Client: The target is a bacterial CoA-binding protein: MDSEGRIAIVGLSPKEHRDSHKVAKYLIEHGHDVVPVHPKATEILGRKCYPNLKSVEGPIEVVDVFLNPDRVTNVAEEAVEIGAKYFWLQLGVINDDAAELVRQAGLSVVMDRCIKIEHERISRGS

The starting nanobody, numbered sequentially, is: QVKLQQSGGGLVQPGGSLRLSCAASESFFNVVLAGWYRQAPGNQRELVATISSRGTTNYADSVKGRFTISRDNAKNTVYLQMNNLEPGDTAVYYCNLWERGEGGRYEQYWGQGTQVTVSS

Structure prediction before any mutation:
Amino acid sequence: MDSEGRIAIVGLSPKEHRDSHKVAKYLIEHGHDVVPVHPKATEILGRKCYPNLKSVEGPIEVVDVFLNPDRVTNVAEEAVEIGAKYFWLQLGVINDDAAELVRQAGLSVVMDRCIKIEHERISRGS
Amino acid sequence: QVKLQQSGGGLVQPGGSLRLSCAASESFFNVVLAGWYRQAPGNQRELVATISSRGTTNYADSVKGRFTISRDNAKNTVYLQMNNLEPGDTAVYYCNLWERGEGGRYEQYWGQGTQVTVSS
Repeated sequence: MDSEGRIAIVGLSPKEHRDSHKVAKYLIEHGHDVVPVHPKATEILGRKCYPNLKSVEGPIEVVDVFLNPDRVTNVAEEAVEIGAKYFWLQLGVINDDAAELVRQAGLSVVMDRCIKIEHERISRGS
Repeated sequence: QVKLQQSGGGLVQPGGSLRLSCAASESFFNVVLAGWYRQAPGNQRELVATISSRGTTNYADSVKGRFTISRDNAKNTVYLQMNNLEPGDTAVYYCNLWERGEGGRYEQYWGQGTQVTVSS
């Protein structure tokens, strides 16, 4: 997991107890540039929130998804179109068709894993 | 039901060029990803290049800088321009389309294959 590009978190909840919020906070605290994506919120964790990926200004390296699996397809297509390099489906987010599509389009795919847990594991093993 | 008709292959000397075409029987309106794959005898089919509905491309490392994928939505056709061909590019080339179907599912369509032979 490269720390240099922006991470768009799709389905980032403004509610502090939600896993997406905790993960976003963790990434921000560790120096990552997080871009919230949520259909209704205008700001989350002090950052401008965009209603969808296509409206995000500037390059996105990682698309990190906290959505119901049956809502992943549209986000996958948007991730391809904006030229993201990584497509990360969080724990419980499983969509094999979307994962195969983005992999064939050249993105690296992680599915059914938590980016925070993986970041902690790598940091401790170094 | 989408049918794909490929054309443009053949025999060429090293350093030569060929352009492959893949024409669809129906509109590209719902095609979210189009691509080219190749398979040499005894090998697995491998990705060569893909292009998204808005033109975002991806290339296998072995063909970067030599091949260019493009699509012409008005003609429902995907092209692969192959320059500076090498003997290692010899394979049957297949086009592939990913079409958005009902219920958020995808349907894939494959062309019949076009032989490309690079021989000194």

Consultant: All structures and binding outcomes here are computed predictions, not measurements.

Client: The binder's T50, in CDR2, hydrogen-bonds to the backbone of target Q104. Is T50L deleterious to binding?

Consultant: Yes, it is predicted to be severely deleterious. Leucine rests against target A105 but has no hydroxyl to bond with, and the binder's W98 also loses its hydrogen bond to Q104. This spot probably needs a small polar side chain. The starting design remains the template, the design we build on.

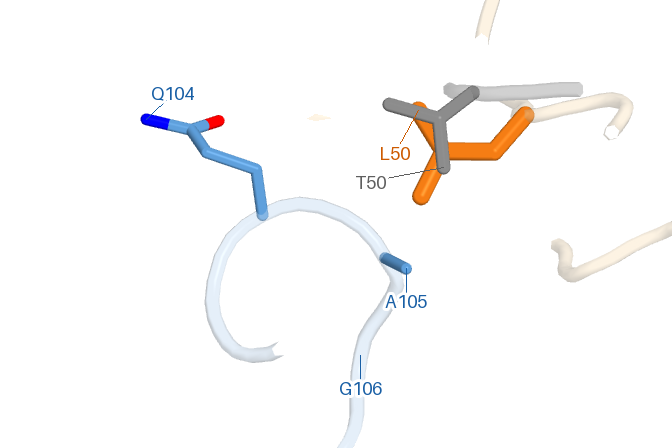
T50L beside target Q104, A105 and G106, with the old side chain gray, the new one orange and target residues blue. Each close-up shows one of several predicted models, with close polar atoms joined by dashes; only those that persist from model to model count as bonds in the text.

Client: Binder S52 and S53 hydrogen-bond to target E81, while W98 in CDR3 lies against E100, L101 and Q104. True or false: S52N, S53K and W98N together would cost binding.

Consultant: True, predicted binding falls sharply. The variant has no reliable placement on the target. Losing the serine hydroxyls or the broad indole ring could be responsible, but the mutations cannot be separated.

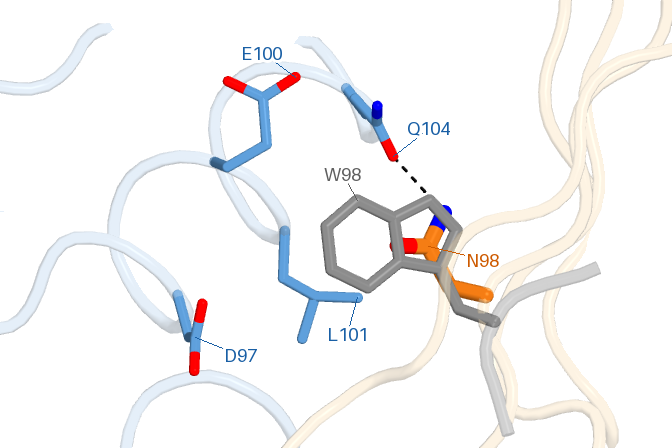
W98N near target D97, E100, L101 and Q104.

Client: Binder T56 bonds to the backbone of target E81, N58 touches A105 and G106, and Y106 contacts T73, E77 and L101. Do T56N, N58L and Y106K impair binding?

Consultant: Yes, the model has it badly impaired, with no dependable binding geometry. Lysine may be a poor substitute for a ring against L101, though either CDR2 mutation could contribute.

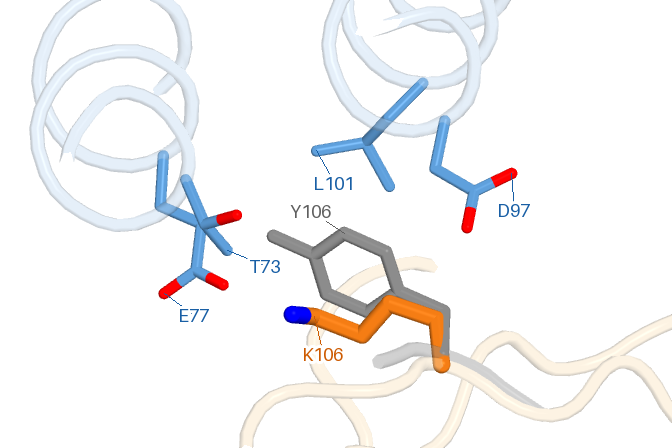
Y106K, overlaid on the earlier design's pose, near target T73, E77, D97 and L101.

Client: Binder R54 forms a salt bridge and a backbone hydrogen bond with target E81, which S52 also holds. How does S52N with R54G compare with the template?

Consultant: It probably underperforms by a wide margin, and its position on the target is uncertain. Both mutations alter the loop around E81, so I suspect that grip is disrupted.

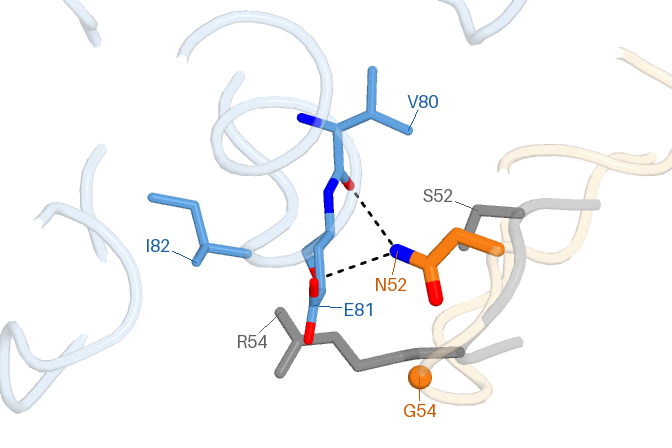
S52N and R54G by target V80, E81 and I82.

Client: In CDR3, G104 only grazes target T73, and Y106 lies across T73, E77 and L101, hydrogen-bonding to E77. Would G104H and Y106W make the binder better?

Consultant: Probably, yes. H104 makes a backbone hydrogen bond to T73. W106 keeps the tyrosine's contacts and also reaches A76, D97 and A98, while binder R100 gains a hydrogen bond to target N74. The larger ring plausibly fills the space between two helices while still donating to E77, although the pair shares the credit. This variant becomes the template.

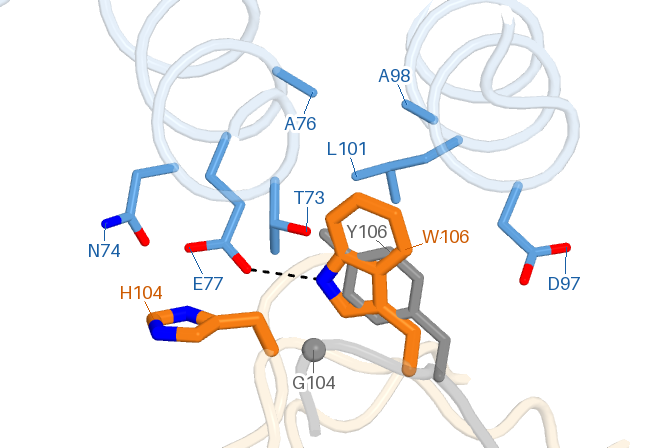
Y106W and G104H with target T73, N74, A76, E77, D97, A98 and L101.

Client: Binder R100 salt-bridges target E77 and bonds to N74, S52 holds E81, and W98 covers E100, L101 and Q104. Explain briefly how S52T, W98I and R100F change binding.

Consultant: They greatly erode predicted binding, leaving no trustworthy complex. Phenylalanine cannot pair with a carboxylate, isoleucine covers less than tryptophan, and threonine may crowd E81. Any of these could matter.

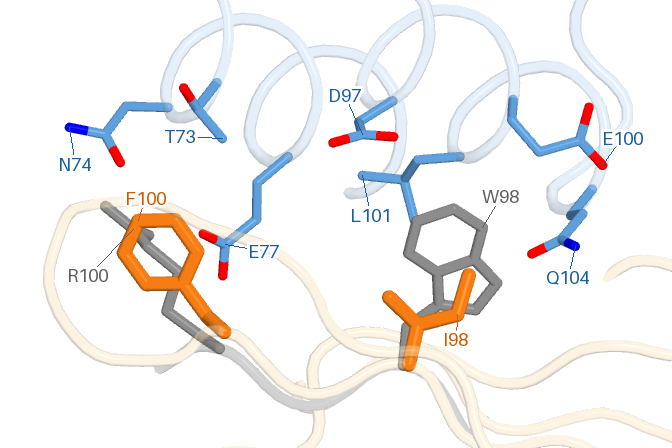
R100F and W98I near target N74, E77, E100, L101 and Q104.

Client: Binder R54 touches target E81, H104 bonds to T73, and W106 spans both helices. Are R54G, H104G and W106Y together deleterious?

Consultant: Yes, the prediction is plainly worse. G54 keeps the backbone bond to E81, but the contacts of position 106 with A76, D97 and A98 disappear, as do the bonds to T73 and N74. Undoing the CDR3 gains is the likely cause, though R54G is not isolated.

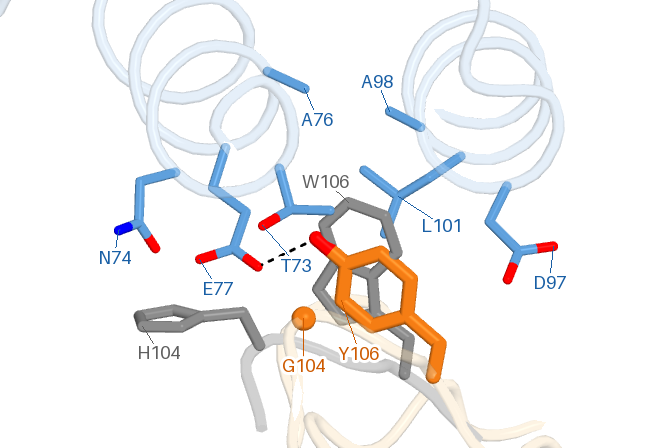
W106Y and H104G with target T73, N74, A76, E77, D97, A98 and L101.

Client: L33, in CDR1, nestles against target L101, Q104 and A105. S52 bonds to E81, and W98 to Q104. True or false: L33K, S52I and W98H would cost binding.

Consultant: True, the expected loss is large, and the model cannot place this variant with confidence. A charge facing a nonpolar patch, a missing hydroxyl and a smaller ring are all plausible causes.

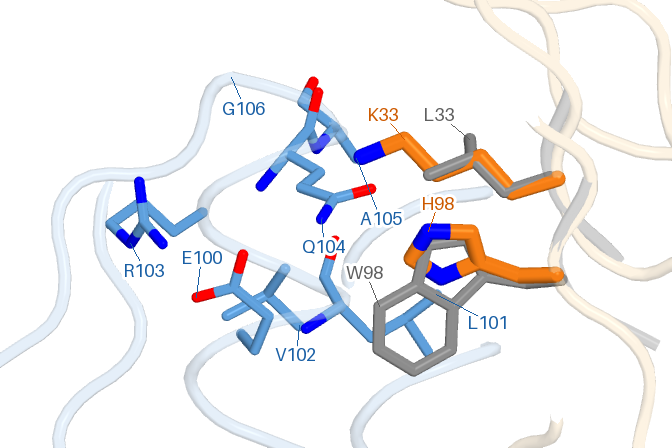
W98H and L33K, overlaid on the earlier design's pose, near target E100, L101, Q104 and A105.

Client: Binder N30 has no lasting target contact, while S53 and R54 both engage target E81. Do N30R, S53K and R54G impair binding?

Consultant: No, they improve predicted binding and give us a new template. K53 and G54 keep their backbone bonds to E81, R30 stays off the interface, and H104 now touches target D70. Extra positive charge might suit this acidic surface, but the contacts don't clearly explain the gain. The result does suggest that S52N was the trouble in its earlier pairing with R54G.

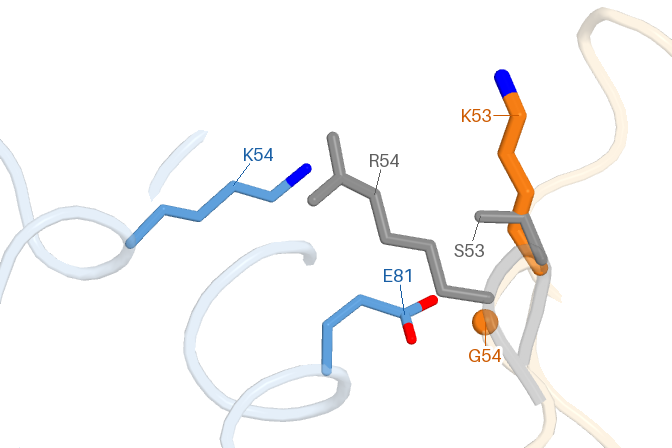
R54G and S53K with the target's K54 and E81.

Client: In this template, binder T56 only brushes target V80 and E81. How does T56V compare?

Consultant: It probably outperforms the template, and is carried forward. Valine settles against E81. It has threonine's shape with a methyl replacing the hydroxyl, which likely suits the nonpolar part of that glutamate.

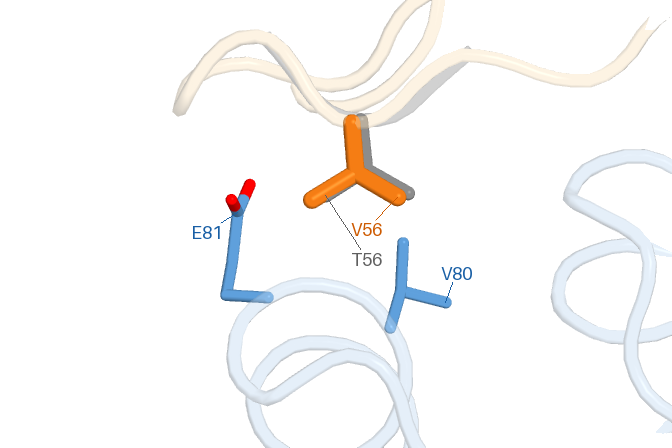
T56V beside target V80 and E81.

Client: Binder T50 bonds to the backbone of target Q104, S52 to E81, and W106 to E77. Would T50K, S52Y and W106Y make the binder better?

Consultant: Probably not; it looks far worse, with no credible docked arrangement. Tyrosine at 106 allowed a defined complex before, so I mainly suspect the bulky replacements for the small CDR2 residues.

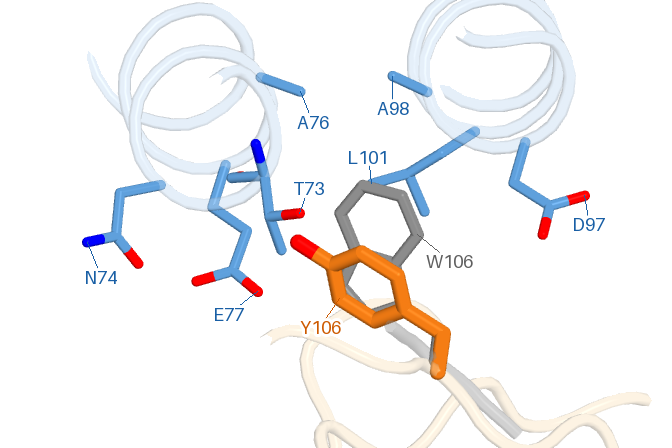
W106Y, overlaid on the earlier design's pose, near target T73, A76, E77, D97, A98 and L101.

Client: Binder N58 now bonds to the backbone of target Q104, and both R100 and W106 hold E77. What do N58I, R100F and W106L do to binding?

Consultant: They erode it heavily in the prediction. All three new side chains still touch the target, but the salt bridge and the hydrogen bonds from these positions to N74, E77 and Q104 are gone. Nonpolar contact apparently cannot replace that network.

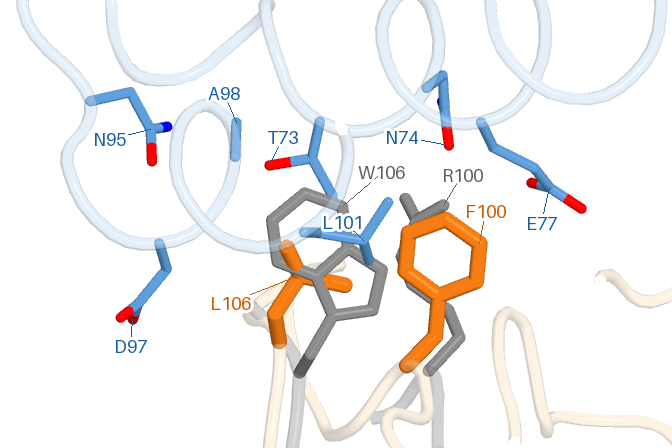
W106L and R100F with target T73, N74, E77, D97, A98 and L101.

Client: Binder V56 leans on target E81, and W106 reaches T73, A76, E77, D97, A98 and L101. Is V56T with W106L deleterious?

Consultant: Yes, modelled binding is clearly weaker. Threonine hardly reaches V80 or E81, and leucine loses A76 and E77. Position 56 reverses an earlier gain, so the leucine's own cost is uncertain.

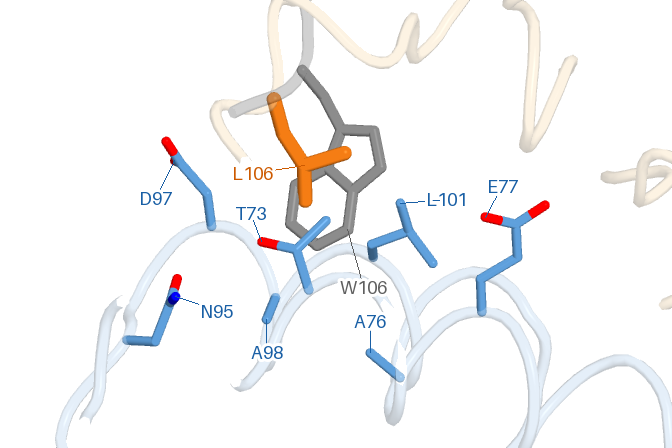
W106L with target T73, A76, E77, D97, A98 and L101.

Client: Binder L33 and W98 both contact target L101 and Q104, and S52 bonds to E81. True or false: L33H, S52D and W98I would cost binding.

Consultant: True, a steep loss is predicted, and no convincing complex emerges. Aspartate would be expected to repel E81, and the other two mutations may loosen the cover over L101.

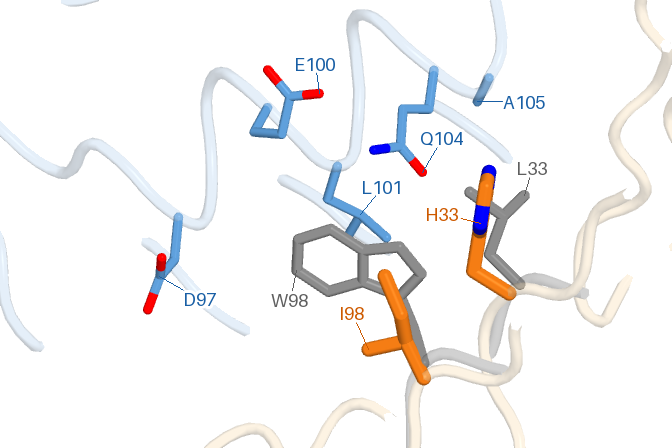
W98I and L33H, overlaid on the earlier design's pose, near target D97, E100, L101, Q104 and A105.

Client: Binder L33 sits against target L101, Q104 and A105. Does L33N alone impair binding?

Consultant: Yes, computed binding is strongly impaired. Asparagine leaves that patch and merely skims E81. Binder V32 loses target E77, and T50 shifts its backbone partner from Q104 to A105. Leucine's nonpolar bulk seems to keep its neighbors aligned.

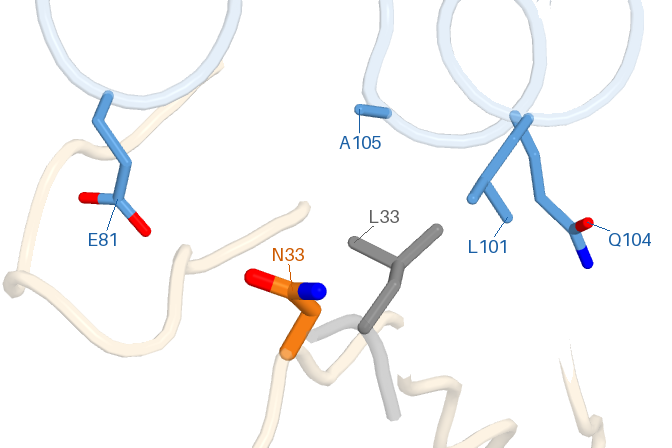
L33N with target E81, L101, Q104 and A105.

Client: Which design is best overall?

Consultant: The template carrying N30R, S53K, R54G, T56V, G104H and Y106W. It is predicted to bind far better than the start, with a confidently modelled interface: QVKLQQSGGGLVQPGGSLRLSCAASESFFRVVLAGWYRQAPGNQRELVATISKGGVTNYADSVKGRFTISRDNAKNTVYLQMNNLEPGDTAVYYCNLWERGEGHRWEQYWGQGTQVTVSS

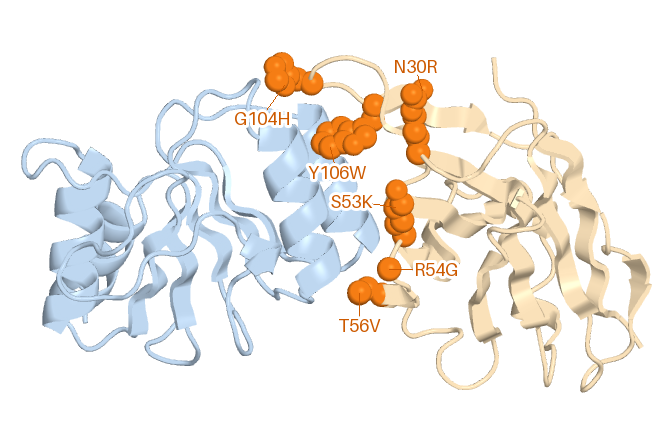
The final complex, with the target pale blue, the binder pale orange and side chains that differ from the start as orange spheres.

Client: What does this target want from a binder?

Consultant: The predictions favor nonpolar cover over its two helices, with polar anchors around it. Around target L101, Q104 and A105, that means leucine at binder 33, tryptophan at 98, and hydrogen-bonding T50, N58 and framework Y37. Around target T73, N74 and E77, they favor arginine at 100, histidine at 104 and tryptophan at 106. Target E81 is best met by serine at 52, backbone bonds from 53 and 54, where side chains can vary, and valine at 56.

They argue against polar residues at 33, bulk at 50, and trading the polar partners of E77 for purely nonpolar ones. Every variant changing S52 or W98 fares far worse in the model, so I would keep both, though neither is ever changed alone.